The target is an NYN domain-containing protein from Nitrospirota.

Target sequence: MSLIIIDGYNLIGIQHGDLQKERSALIDRLAAYRKAKGHDITLVFDGWKSGGQKDMTEGIAGIRVIYSRLGDRADLVIKRMISGDKKDWIVITSDRDIMAHAWASGSVPVRSEVFERCLHSAEGSGGGDDAASEEDEEPAHKGSAHTLSRKDKALQRVLRKL

Starting binder sequence: QQEEEEYSPEELEQQLKYVEEQIKKFEEEYNRPGGPKKYRDWLKLKIKRFKELREKVKKRLKKAKQ

Predicted structure:
Amino acid sequence: MSLIIIDGYNLIGIQHGDLQKERSALIDRLAAYRKAKGHDITLVFDGWKSGGQKDMTEGIAGIRVIYSRLGDRADLVIKRMISGDKKDWIVITSDRDIMAHAWASGSVPVRSEVFERCLHSAEGSGGGDDAASEEDEEPAHKGSAHTLSRKDKALQRVLRKL
Amino acid sequence: QQEEEEYSPEELEQQLKYVEEQIKKFEEEYNRPGGPKKYRDWLKLKIKRFKELREKVKKRLKKAKQ
């Protein structure tokens, strides 16, 4: 139901000692998450193999995987997609510039560590699927109360869907 | 059943550059004051893990150049 776009290198592990295998392991985790939650998931990586002249998009296990062309970083691809499609994205990133761009584009950014907890919860730690993930919300210092309330409400709505 | 990926030295150098850039980005974020403890712990773990990956890539690059 929700449209999720992910900065993939925020979430990769090091289980296999090989960057390509770490990408594959992440794709497997996200495929299981998609089966459990039914979200539309796009995963973006930098293209670092030689010979890449254009962005590459492929479907793997129901996940849309995008590799940026050489010379482009994953953040450019993400910004282009969330600005161009006029859709409400949930943007998974820990990059402050991408988060600011998401808010400016009407999308909702979620920090990568928050989403990683959602992945872990969905992977079935046995019977530990309590719907109430404790979210650490940093208390915002005083700003515009209306502005903070709107972003807080949007984030809370998104977190309930994840 | 593991299949070891064969990378050229050029591909391994690109991987190393990428990993070092990610370490730098995470360290810059970690060194900013403030933030929730869970986020700071997550950053610390990411830095540690990426530094471990960096060393593995360096080892593979050294072998590929021999």

Every structure and binding outcome described here is a computational prediction, not a measurement.

## Mutant 1

The starting binder is the first template. Changing E to Y at position 5 and R to F at position 32, both in loops, leaves predicted binding about the same. Y5 gives up the packing that E5 has against target D18 and Q20. F32 rests on target R96 as R32 does, but without pairing like charges. Either these effects are small or they cancel.

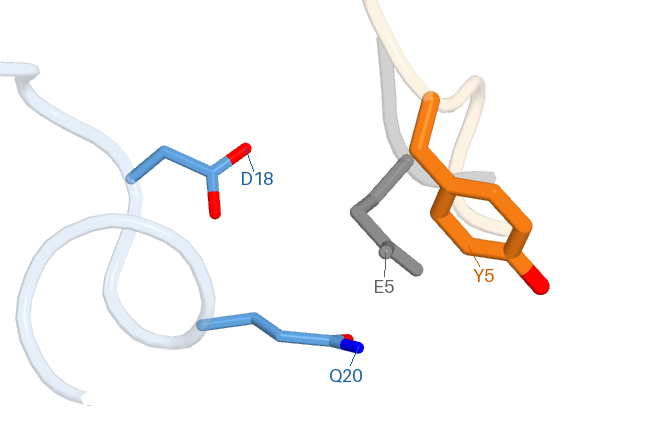
E to Y at position 5 near target D18 and Q20, with the old side chain gray, the new one orange and target residues blue. In every panel, a dashed line is a polar contact in that particular model; the description keeps to bonds found in a majority of the models.

## Mutant 2

Y to F at position 7, G to H at position 35 and R to H at position 60 together have little effect on expected affinity. Target D18 loses both its hydrogen bond to Y7 in the opening loop and its salt bridge to R60 in helix 2, while H35 only grazes target R96. Neither bond to D18 seems essential.

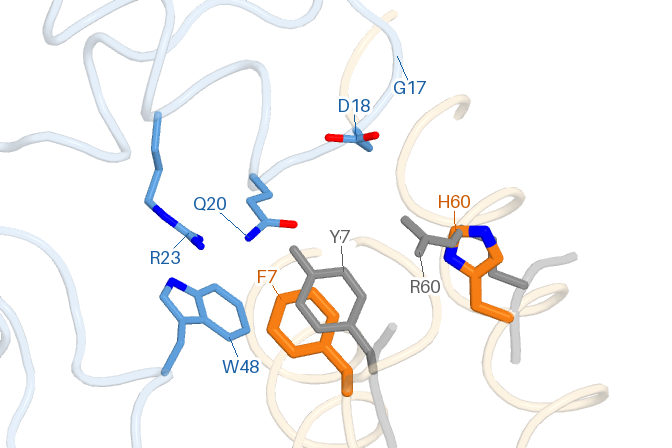
Y to F at position 7 and R to H at position 60, with target G17, D18 and Q20.

## Mutant 3

With E to F at position 29 and E to K at position 52, the mutant matches the template in silico. In helix 1, F29 trades a salt bridge with target R96 for packing on target D95. Position 52, in helix 2, leans on target I14 with either charge, probably through the nonpolar stem that both side chains share.

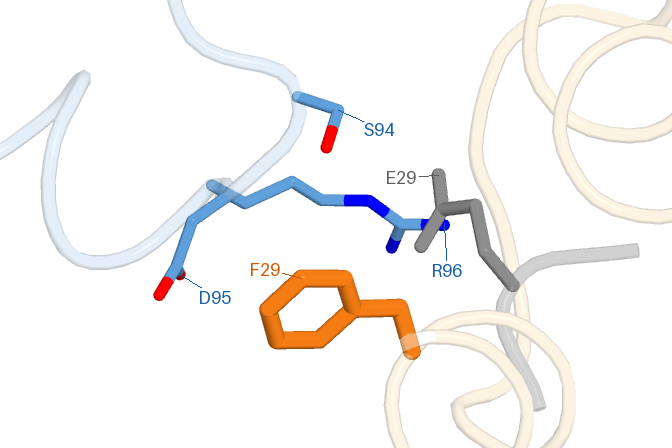
E to F at position 29, with target S94, D95 and R96.

## Mutant 4

Predicted binding holds steady after E to M at position 5 and E to D at position 52. M5 does not keep the packing on target D18 and Q20, and the shorter D52 lets go of target I14. Both contacts appear peripheral.

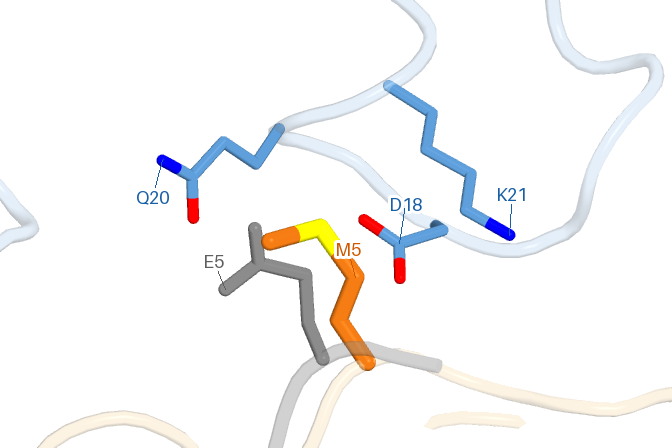
E to M at position 5, with target D18, Q20 and K21.

## Mutant 5

Q to R at position 14 with K to Q at position 46 is predicted to weaken binding. No reliable bound arrangement emerges. In the template, Q14 in helix 1 only brushes target W48, whereas K46 in helix 2 hydrogen-bonds to the backbone of target N10 and I12. Lysine's long reach and charged tip suit backbone carbonyls, so its loss is the likelier cause, though R14 may contribute.

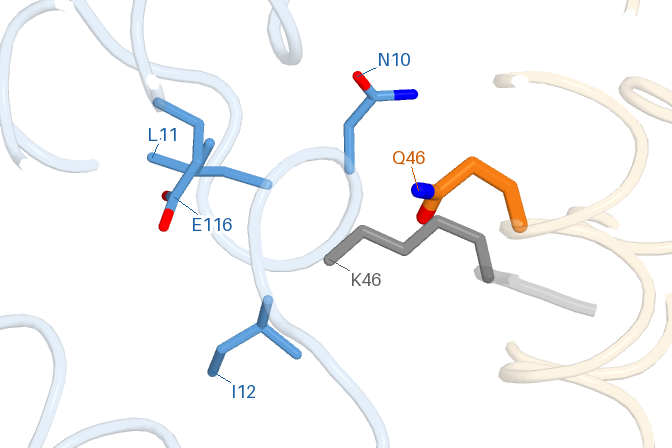
K to Q at position 46, with target N10, L11, I12 and E116.

## Mutant 6

Pairing Q to I at position 15 with Y to T at position 39 is neutral in silico. I15 lies against target L19 and W48, just as Q15 does. In helix 2, T39 replaces the tyrosine's packing on target R111 and E113 with a hydrogen bond to E113, suggesting that a small polar group can stand in for the ring.

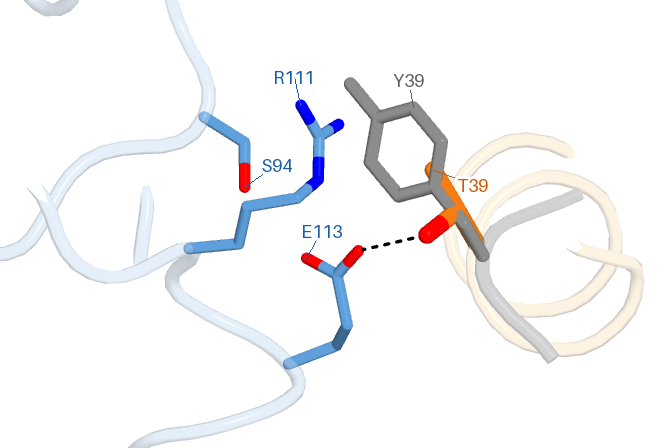
Y to T at position 39, with target S94, R111 and E113.

## Mutant 7

The combination of Y to S at position 39 and K to M at position 46 underperforms in silico. The binder cannot be placed with confidence, so its new contacts are unknown. Methionine is about as long as lysine but cannot donate hydrogen bonds to the target backbone. Since the small T39 is tolerated, suspicion falls more on M46 than on S39.

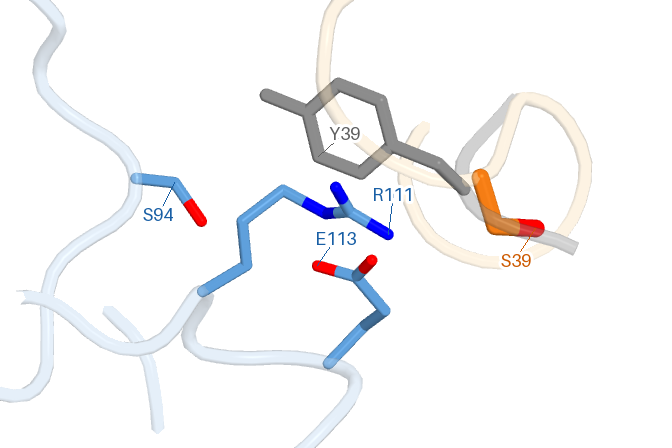
Y to S at position 39, laid onto the template's pose, with target S94, R111 and E113.

## Mutant 8

Y to H at position 39 and F to W at position 50 are predicted to strengthen binding greatly, and this mutant becomes the template. H39 keeps a ring against target R111 and E113 while adding a hydrogen bond to E113. Further along helix 2, F50 packs on target I12, but the broader W50 spreads over I12, I14 and L19, plausibly burying more hydrophobic surface. Binder K46 also gains a hydrogen bond to the backbone of target L11. The credit cannot be split between the two mutations.

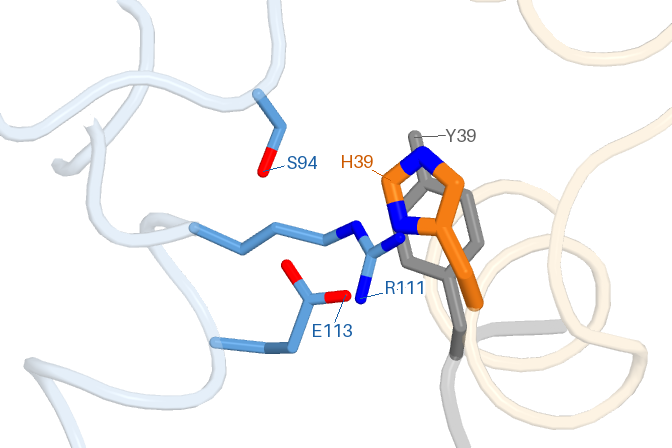
Y to H at position 39, with target S94, R111 and E113.

## Mutant 9

E to R at position 29, R to K at position 32 and R to K at position 49 sharply reduce expected affinity. In this template, E29 hydrogen-bonds to the backbone of target R96, and both E29 and R32 pack on that residue. Neither replacement holds on to it, although K49 stays on target I14. Because the uncharged F29 is tolerated, adding positive charge near R96 is a more plausible problem than removing the acid.

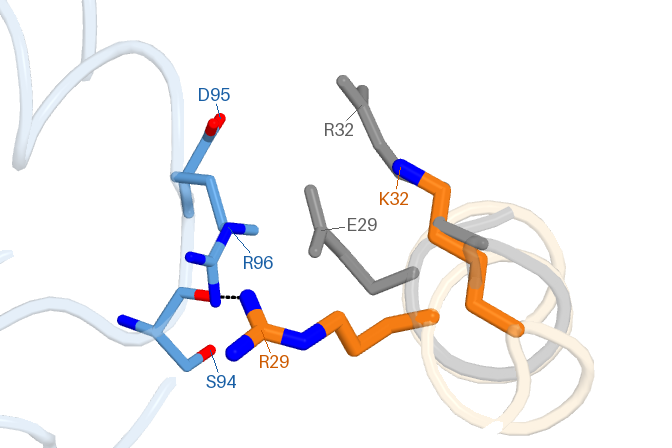
E to R at position 29 and R to K at position 32, with target S94, D95 and R96.

## Mutant 10

A mutant carrying K to R at position 25 and R to D at position 60 underperforms badly in silico. R25, in helix 1, gains salt bridges to target D7 and D95, but it also presses against the like-charged target R73. D60 loses a hydrogen bond to the backbone of target G17 and puts an acid near target D18. Either mutation could be responsible, and new salt bridges evidently do not guarantee a gain.

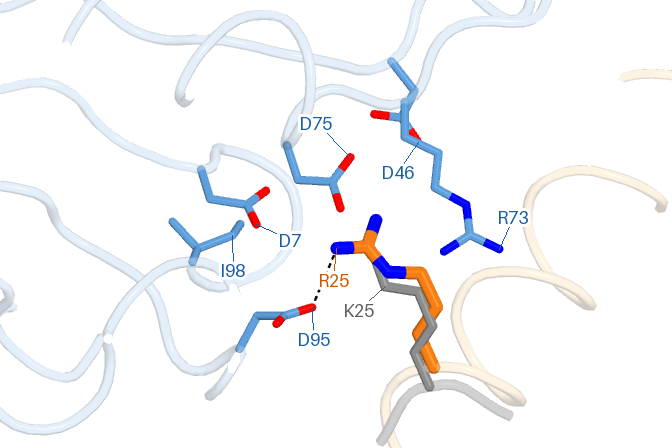
K to R at position 25, with target D7, D46, R73 and D95.

## Mutant 11

E to Q at position 29 plus R to E at position 32 brings no appreciable change in predicted binding. Q29 shifts from target R96 to D95, while E32 packs on R96 and forms a salt bridge with it. The negative charge has in effect moved along the binder, which may explain the even result.

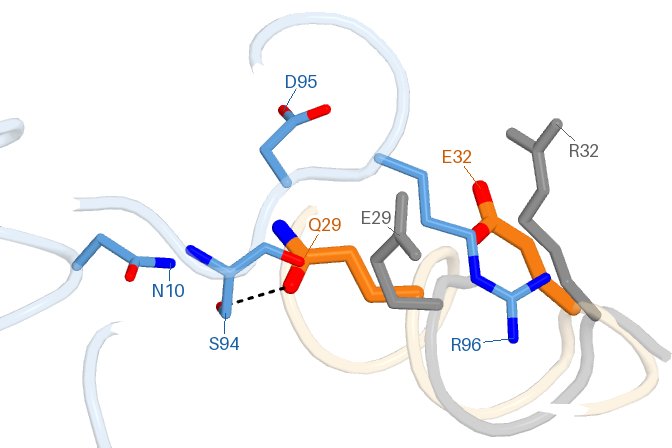
E to Q at position 29 and R to E at position 32, with target S94, D95 and R96.

## Mutant 12

Y to F at position 18 and K to A at position 56 are expected to enhance affinity, and both pass into the new template. In helix 1, Y18 packs on target W48, whereas F18 nestles among Y9, L19, D46 and W48. Dropping the hydroxyl may let the ring settle into this largely hydrophobic patch. Position 56, in helix 2, only skims target G17 before and after, so the contacts point toward F18 without isolating its effect.

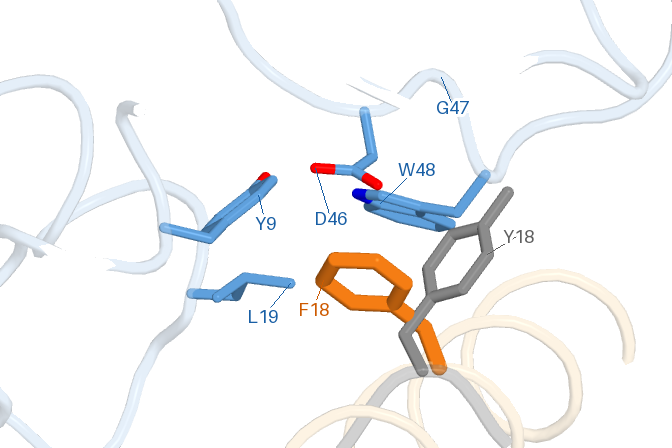
Y to F at position 18, with target Y9, L19, D46 and W48.

## Mutant 13

With E to S at position 5, F to L at position 18 and K to R at position 38, the mutant outperforms the template in silico and replaces it. E5 has no lasting contact in the outgoing template, but S5 hydrogen-bonds to target D18, including through its own backbone, and packs on target Q20. A small, neutral hydroxyl probably suits that acidic neighbor. L18 keeps target Y9 and W48 while releasing L19 and D46, and R38, in helix 2, comes near the like-charged target R117. S5 offers the clearest explanation, but the other two need not be helping.

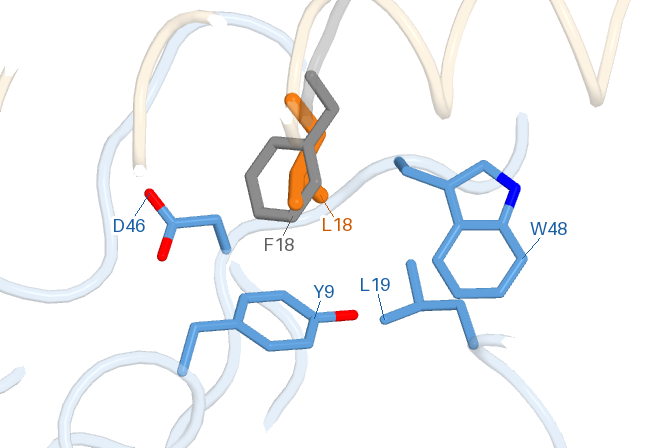
F to L at position 18, with target Y9, L19, D46 and W48.

## Mutant 14

Expected affinity barely moves with Q to N at position 14 and A to S at position 56, so the template stays. N14 preserves the packing on target W48 and adds a hydrogen bond to its backbone, with no evident benefit. S56, like A56, hardly meets target G17.

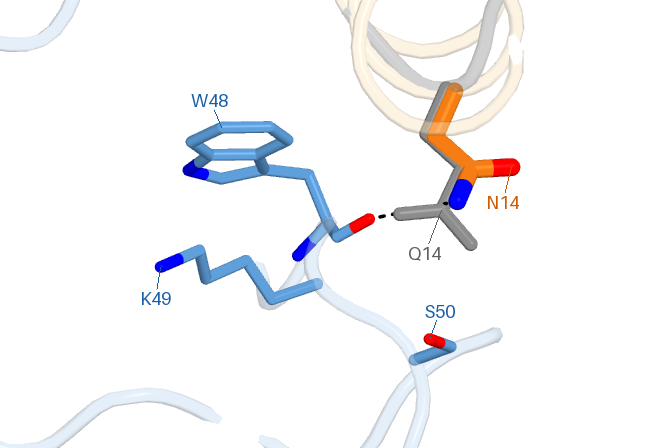
Q to N at position 14, with target W48, K49 and S50.

## Mutant 15

E to F at position 29 together with K to E at position 46 is predicted to weaken binding severely. The complex has no dependable pose. In the template, E29 forms a salt bridge with target R96, while K46 bonds to the backbone of target L11 and I12 and pairs with target E116. Glutamate cannot donate those hydrogen bonds and would repel E116. F29 is harmless in mutant 3, albeit on an earlier template, so E46 is the probable cause.

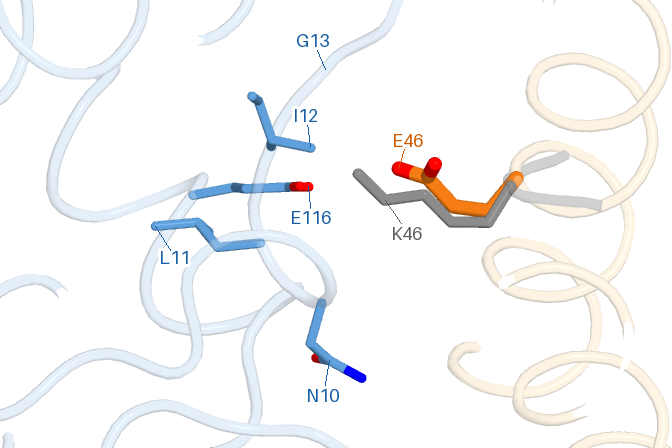
K to E at position 46, laid onto the template's pose, with target L11, I12 and E116.

## Mutant 16

Changing E to S at position 4 and K to M at position 25 reduces expected affinity. Position 4, in the opening loop, scarcely reaches the target in either form. M25 packs on target R73 without charge repulsion but forfeits the salt bridge that K25 makes with target D46. That loss may matter, as may the loosening of binder S5 and Y7 from target Q20.

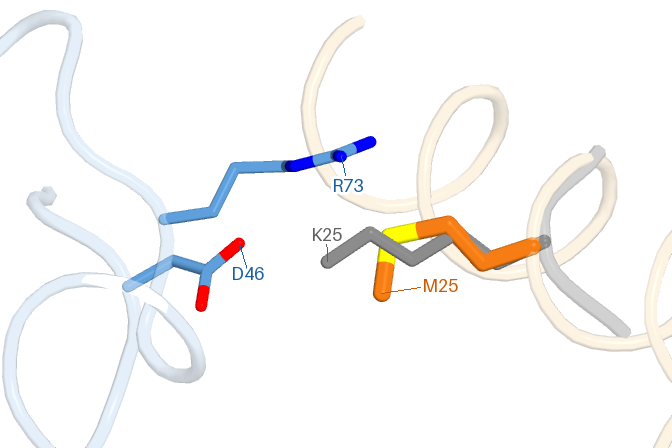
K to M at position 25, with target D46 and R73.

## Mutant 17

E to A at position 11 with W to L at position 50 underperforms by a wide margin in silico. E11, in helix 1, has only a glancing contact with target W48 to lose. W50, however, covers target Y9, I12 and I14, whereas L50 only grazes the two isoleucines. Leucine is probably too small for this surface. Binder E3 and S5 also lose their hydrogen bonds to target K21 and D18, respectively.

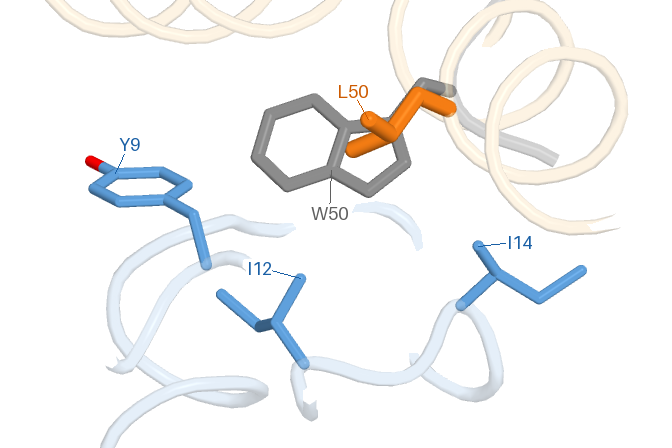
W to L at position 50, with target Y9, I12 and I14.

## What the predictions favor

The best design is mutant 13, which far outperforms the starting binder in silico and has a confidently predicted interface. It differs from the start by S5, L18, R38, H39, W50 and A56.

Final binder sequence: QQEESEYSPEELEQQLKLVEEQIKKFEEEYNRPGGPKRHRDWLKLKIKRWKELREAVKKRLKKAKQ

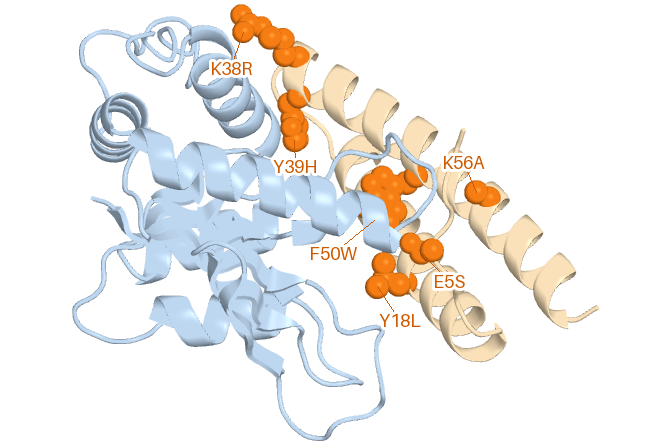
The final complex, with the target pale blue, the binder pale orange and side chains that differ from the start as orange spheres.

On helix 2, the predictions favor a large aromatic at binder position 50 to cover target Y9, I12 and I14. They favor lysine at 46 to meet the target's L11 and I12 backbone and E116, and at 39 a side chain that can hydrogen-bond to target E113, with histidine also supplying packing. Binder W42 lies against target N10, S94, S112, E113 and E116 and looks central, though it is never varied.

On helix 1, they favor a nonpolar residue at 18 against target Y9 and W48, and lysine at 25 near target D46. In the opening loop, serine at 5 suits target D18. Binder positions 15 and 52 tolerate the changes tried.

The changes to avoid are replacing K46 or K25, shrinking W50 to leucine, and placing a positive charge at 29 near target R96 or an acid at 60 near target D18. Each of these preferences is inferred from mutations made in combination.